Designing a minibinder against a LIM zinc-binding domain-containing protein

The target was a LIM zinc-binding domain-containing protein from Ecdysozoa.

Target sequence: MDQVYHIRCFRCSICNRMLQGLPFYALDGKPYCEDDYLNTLEKCCVCNRPILDRILRATGKPYHAECFTCTVCGKGLEGIPFTVDSGNQIHCIEDFNKKFAPRCSVCDKPIIPEPNQPNTVRVVALDRNFHVSCYKCEDCGLLLSSQAEGRGCYPLDEHILCRNCNARRVRQLTASVC

Starting binder sequence: GIVEYPPNMYFVFYDDADDKEIERFANRILRQPVDREGRIEMLRWQIRYLEEFKDYPSAQKYIEALRRLLRRLEA

Co-folded model of the target and the binder:
């Protein structure tokens, strides 16, 4: 009797299963079976699987690095800037601007600041949006501005016109009626 | 006209970052193609964002590094 001198039962600290011959983990000096160890880890909010590596934090949530991607283009966002929409969807800056920035009625491109500019100006006329540089007479191309007297928009039939081109079109319309 | 600003921009952070990784994180903000005022605003927004994570061990280290940089830019 017996070399069986209190062989310590090597058991999971949570479920008490025997761990001899099984994969196990040690955490703070206590053994765990693989399943219970994985259940102690934070789970990626995208794939719902345990994060065994480094945890990325964004939007109040944990992520795998490979799961932190733009919702539109799928590019990885580790180390590059991102933003969120009102529904907390993750976007790279480029796709956010394409999706949500007001668009110029002339060039159909987003109205966003140029590189090295903190802001830009959006011109609104006839419920349409314009870059400052795109706010031109549709007939002659004269750059319009509300800042200079007589240089603003003189609309006709939903067209953005300068004073002279508005007057020309009005004359043409009144001549054909008569 | 209506003045348009870029969206709030953020960068992810790691729970276990060391001091060199935190400095590289701060330098990514400096490398963004914005002027000095834009960098100041990005730093302020990133700090405010990180304060939502203040209970995580690394977040305070990030916040302290970014605040040091912000003070230098505002001086």
């Amino acid at each position: 009797m017996d070399q069986v001198y209190h062989i310590r039962c090597f058991r999971c600290s949570i479920c008490n299963r025997m761990l001899q011959g099984l994969p196990f983990y040690a955490l703070d000096g206590k053994p765990y079976c693989e399943d219970d160890y994985l259940n102690t880890l934070e789970k990626c909010c995208v794939c719902n699987r345990p994060i065994l590596d480094r945890i990325l934090r964004a939007t109040g949530k944990p992520y795998h690095a490979e799961c932190f991607t733009c919702t539109v283009c799928g590019k990885g966002l580790e180390g590059i800037p991102f933003t969120v929409d009102s529904g907390n969807q993750i976007h790279c800056i480029e796709d956010f601007n394409k999706k949500f920035a007001p668009r110029c009625s002339v060039c159909d491109k987003p109205i966003i600041p140029e590189p090295n500019q903190p802001n830009t100006v959006r011109v609104v006329a006839l419920d349409r949006n314009f870059h400052v540089s795109c706010y031109k007479c549709e007939d002659c191309g004269l750059l319009l501005s509300s800042q200079a007297e007589g240089r603003g928009c003189y609309p006709l039939d939903e067209h953005i016109l300068c004073r002279n081109c508005n007057a020309r079109r009005v004359r043409q319309l009144t001549a054909s009626v008569c | 006209g209506i003045v348009e600003y870029p969206p709030n921009m953020y960068f992810v952070f790691y729970d276990d970052a060391d001091d060199k990784e935190i400095e590289r994180f701060a330098n990514r903000i400096l490398r963004q193609p914005v002027d000095r005022e834009g960098r100041i605003e990005m730093l302020r927004w990133q700090i405010r964002y990180l304060e939502e994570f203040k209970d995580y061990p690394s977040a305070q280290k990030y916040i302290e590094a970014l605040r040091r940089l912000l003070r230098r830019l505002e001086a």

Every structure and every effect on binding described here came from computation, not from experiment.

1. The variant Ile2Val, Phe11Ile, Glu21Arg, scored against the target, showed a large predicted loss in affinity. It could not be placed reliably on the target. Before, Ile2 in the binder's strand had paired with the target's Arg122, and Phe11 in the following loop had covered target residues Gly79 to Pro81. Glu21, in the first helix, had formed a salt bridge with the target's Arg54, so an arginine there may have brought repulsion, though no edit was isolated.

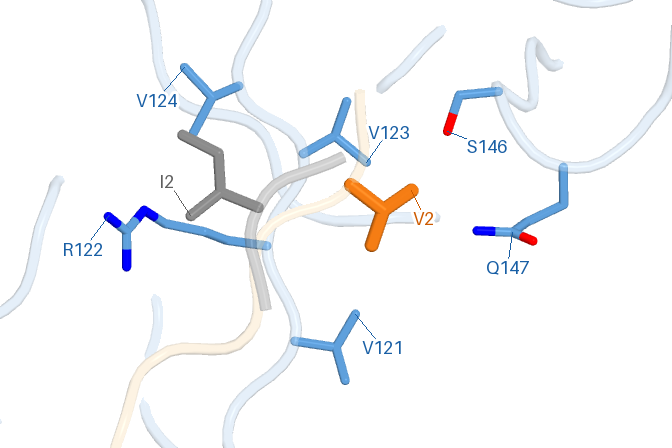
Ile2Val near the target's Val121, Arg122 and Val124, with the old side chain gray, the new one orange and target residues blue. Dashes in these pictures mark polar contacts in a single prediction; a bond that most other predictions lack is treated as absent in the text.

2. Asp15Asn, Arg28Leu and Phe53Leu weakened predicted binding, again leaving no trustworthy model of the complex. Asp15, in the binder's loop, had formed a salt bridge with the target's Arg57, which neutral asparagine cannot do. The helical Arg28 and Phe53 had rested on the target's Gly79 and its Arg57 to Gly60 stretch, respectively, so lost packing may also have mattered.

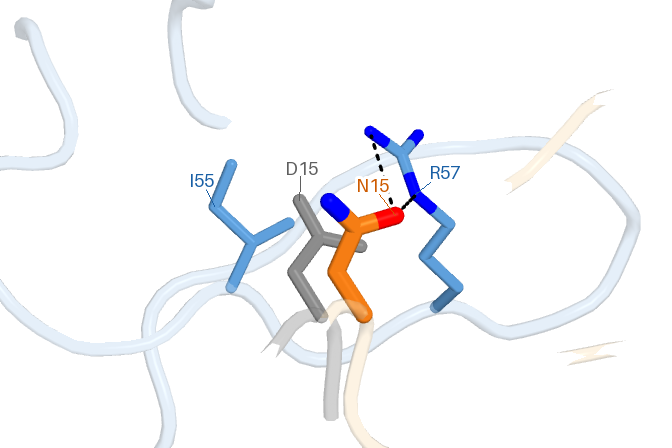
Asp15Asn beside the target's Ile55 and Arg57.

3. Following Val3Gly and Glu4Asp, the binder was predicted to bind about as strongly as before. Val3 had touched the target's Asn119, while Glu4 had paired with its Thr120 and formed a salt bridge with its Arg122. Both replacements only grazed Arg122, suggesting that the strand's original contacts contributed little.

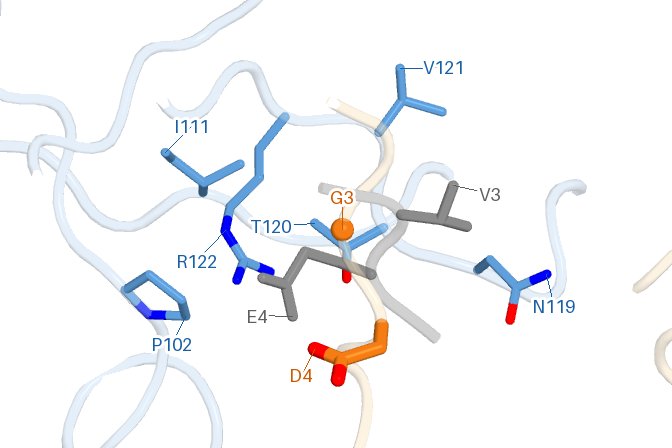
Val3Gly and Glu4Asp along the target's Asn119 to Arg122.

4. In simulations, the Phe11His, Tyr14Lys variant bound far less favorably than the best design so far, still the starting one. No dependable placement emerged. Tyr14 had lain against the target's Arg54 and Leu56 and hydrogen-bonded to its Glu78. Lysine removed that ring and put positive charge near Arg54, while histidine made position 11 more polar; either could have loosened the loop.

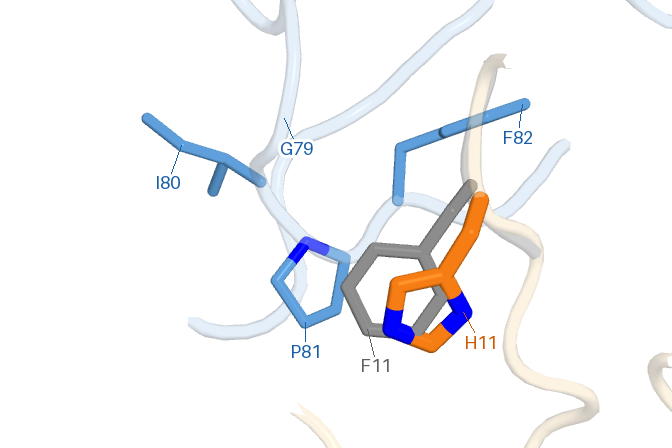
Phe11His against the target's Gly79 to Phe82.

5. With Glu21Gln and Tyr56Phe, the target was expected to be held about equally tightly. Gln21 gave up the salt bridge to the target's Arg54. Phe56, in the loop after the second helix, still leaned on the target's Arg57 but lacked the hydroxyl that had bonded to it. Neither polar interaction seemed essential.

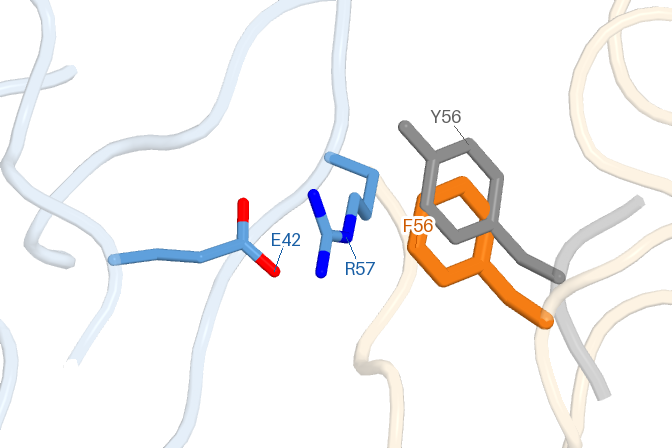
Tyr56Phe near the target's Glu42 and Arg57.

6. Introduced into the binder, Met9Gln and Tyr56Asn greatly improved its predicted affinity, and both were carried forward. Gln9, in the long loop, lay against the target's Pro81 and Ile93 just as methionine had. The small Asn56 all but let go of the target's Arg57, while the binder's Pro33 gained contact with the target's Pro115. These contacts did not explain so large a gain.

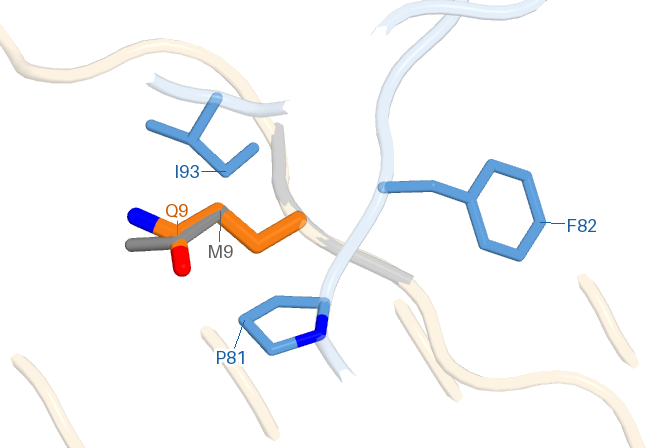
Met9Gln beside the target's Pro81, Phe82 and Ile93.

7. The variant Pro6Ser, Asn8His, Asp35Asn gave a further computed gain in affinity and became the best design so far. Among these loop residues, Ser6 lost proline's contact with the target's Pro113, and His8 kept a backbone hydrogen bond to its Thr83. Asn35 exchanged contact with the target's Pro118 for backbone pairing with its Asn116. The binder's strand also shifted register: Val3 replaced Ile2 opposite the target's Arg122, and Gly1 paired with its Val124. Removing a rigid proline may have allowed this, but that edit was not tested alone.

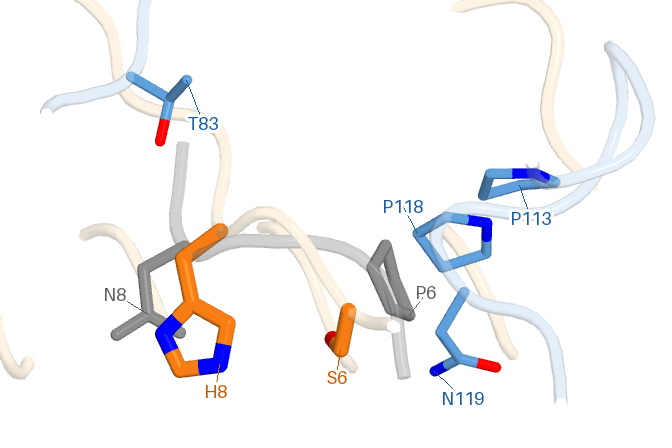
Pro6Ser and Asn8His with the target's Thr83, Pro113, Pro118 and Asn119.

8. Ile2Pro and Asp15Ile sharply weakened predicted binding, and the complex could not be modelled with confidence. Ile2 had rested on the target's Val121, and proline, lacking a backbone amide hydrogen, often disrupts strands. Ile15 could not keep the salt bridge to the target's Arg57. As in design 2, losing this aspartate accompanied a decline, although it had sat near the like-charged Glu42 of the target.

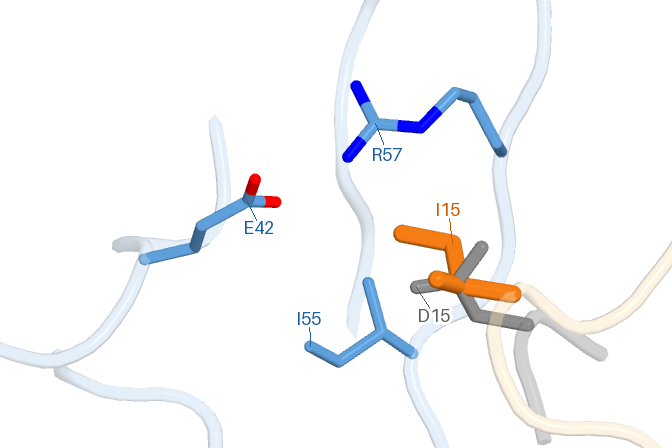
Asp15Ile near the target's Glu42, Ile55 and Arg57.

9. Following Tyr5Val and Arg28Glu, the binder was predicted to bind much more weakly. Tyr5 had nestled among the target's Ala101, Pro102, Ile112, Pro113 and Thr120, hydrogen-bonding to its Asn97. Valine kept the backbone pairing with Thr120 and touched Pro102 and Arg122, but lost the other contacts, probably leaving a pocket underfilled. Glu28 also largely withdrew from the target's Gly79.

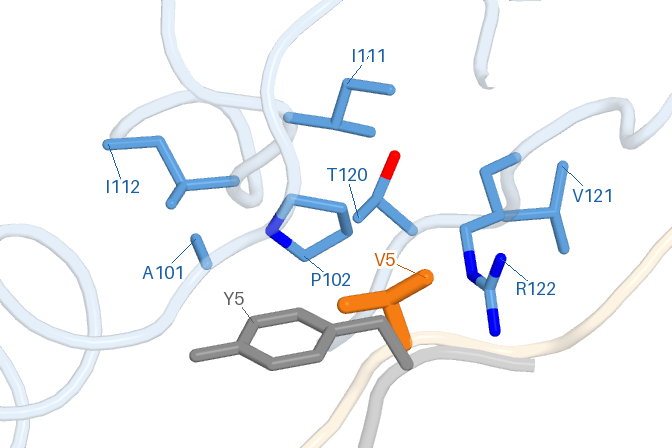
Tyr5Val among the target's Ala101, Pro102, Ile112, Thr120 and Arg122.

10. The modelled Phe11Tyr, Val12Tyr, Tyr14Trp variant bound less favorably than the best design so far. Tyr11 kept phenylalanine's contacts. Tyr12 stayed on the target's Leu56 and Phe68 but traded its Arg57 for Glu78, while Trp14 reached its Ile55 and Ala65 and lost the hydrogen bond to Glu78. That lost bond, or crowding by the larger rings, may have been the cost.

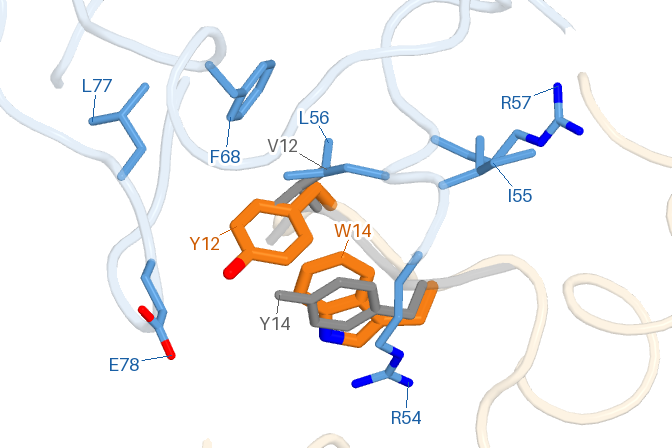
Val12Tyr and Tyr14Trp near the target's Arg54, Leu56, Phe68 and Glu78.

11. With Tyr5Trp, Phe13Lys and Asp16Ser, the target was expected to be held far more weakly. No convincing bound arrangement was found. Tryptophan may have been too bulky for the tyrosine's pocket. In the loop, Lys13 put positive charge where phenylalanine had lain on the target's Arg57, and Ser16 could not keep the salt bridge to its Arg54.

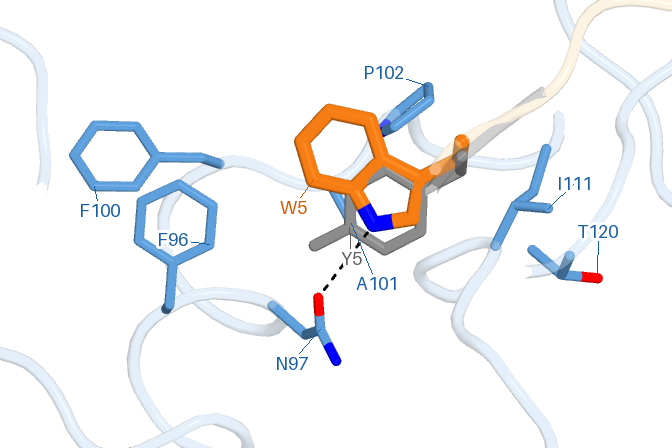
Tyr5Trp among the target's Phe96, Asn97, Pro102 and Thr120.

12. Pro33Ser and Phe53Gln improved the predicted affinity, and both were kept. Pro33, just after the first helix, had only brushed the target; serine hydrogen-bonded to the backbone of its Asn116, with which the binder's Val34 now paired as well. Gln53 gave up packing on the target's Arg57 and Ala58 but hydrogen-bonded to its Gly60 backbone. Exposed backbone in these target loops plausibly suited polar partners, though the edits could not be credited separately.

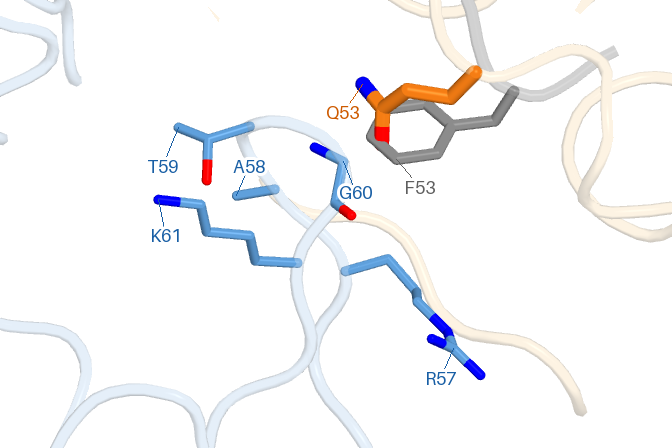
Phe53Gln beside the target's Arg57 to Lys61.

13. The variant Val3Glu, Val34Arg showed essentially no change in computed affinity and was not adopted. Glu3 added a salt bridge to the target's Arg122 and kept the strand pairing, while Arg34 retained valine's contacts with the target's Asn116. Both positions seemed to work mainly through their backbones.

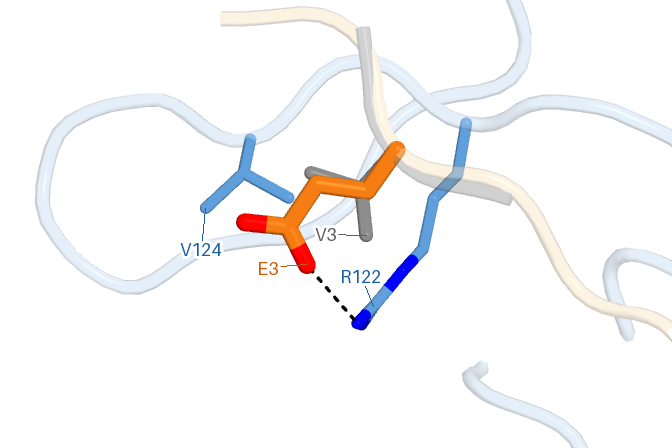
Val3Glu next to the target's Arg122 and Val124.

14. His8Arg, Gln32Leu and Met42Leu left predicted binding about unchanged and were set aside. Arg8 kept the backbone hydrogen bond to the target's Thr83. Leu32 and Leu42, one in each helix, rested on the target's Pro81 and Pro118 as their predecessors had, so leucine apparently offered these prolines nothing extra.

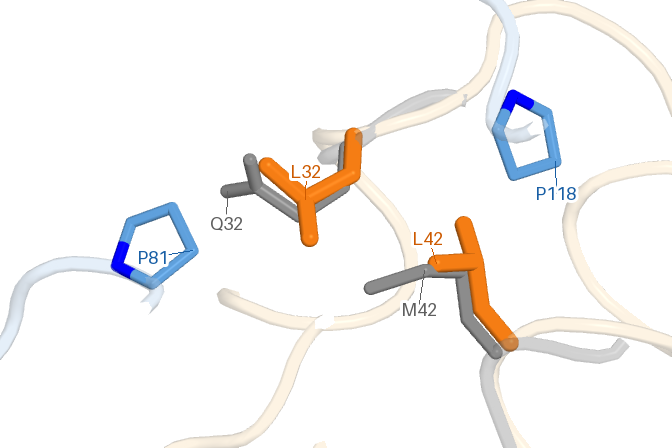
Gln32Leu and Met42Leu with the target's Pro81 and Pro118.

15. Following His8Arg and Val12Pro, the binder was predicted to bind about as strongly as before, and neither edit was kept. Arg8 again preserved its backbone bond. Pro12 lost contact with the target's Glu78 but stayed on its Leu56, Phe68 and Phe82, suggesting that another compact, nonpolar residue could serve this hydrophobic patch.

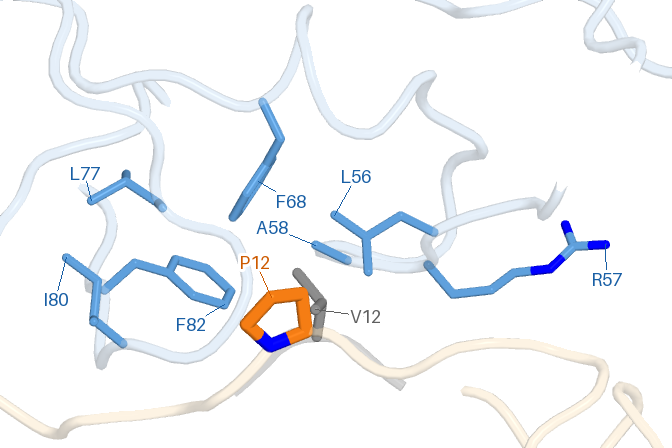
Val12Pro against the target's Leu56, Phe68 and Phe82.

16. In simulations, the Glu4Pro, Glu41Met variant bound about as favorably as the best design so far, which stayed in place. Pro4 lost the hydrogen bond to the target's Asn119, while Met41, in the second helix, settled onto its Pro118 and Asn119, which glutamate had scarcely reached. The effects may have cancelled, or both been small.

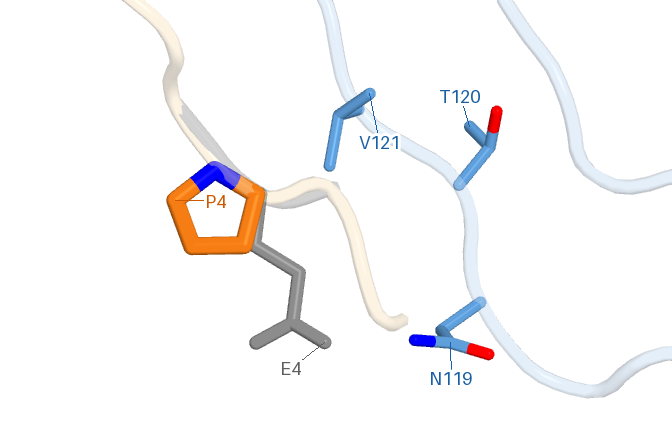
Glu4Pro beside the target's Asn119, Thr120 and Val121.

The best overall was design 12, predicted to bind far better than the start, with a confidently modelled interface. It carried Pro6Ser, Asn8His, Met9Gln, Pro33Ser, Asp35Asn, Phe53Gln and Tyr56Asn.

Final binder sequence: GIVEYSPHQYFVFYDDADDKEIERFANRILRQSVNREGRIEMLRWQIRYLEEQKDNPSAQKYIEALRRLLRRLEA

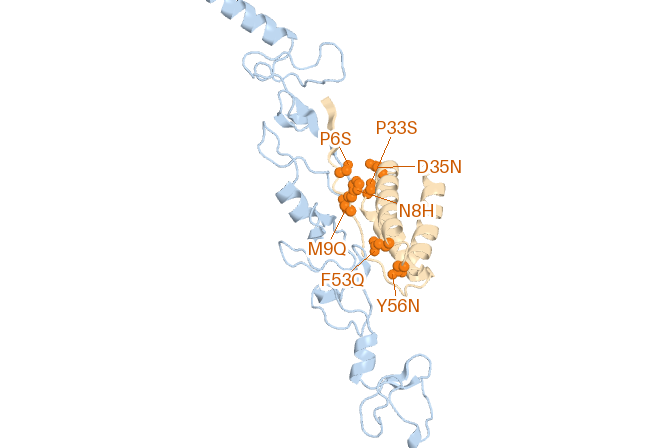
The final complex, with the target pale blue, the binder pale orange and side chains that differ from the start shown as orange spheres.

For this target, the predictions favored an extended binder segment, pairing first with the target's Thr120 to Val124 and then with its Phe82 and Arg57. Along it, they favored tyrosine at position 5 for the pocket by the target's Pro102, aromatic residues at 10, 11, 13 and 14, a compact nonpolar residue at 12, and aspartates at 15 and 16 facing the target's Arg57 and Arg54. Elsewhere, the gains came with polar residues: serine at 33 and glutamine at 53 bonding to target backbone, and, for less certain reasons, serine at 6, glutamine at 9 and asparagine at 35 and 56. Positions 3, 4, 8 and 34 appeared tolerant.

The predictions argued against resizing Tyr5, replacing Phe11, enlarging residues 12 and 14, removing the loop's negative charges, or placing positive charges near the target's Arg54 and Arg57. Because every design combined edits, each of these preferences remained an inference.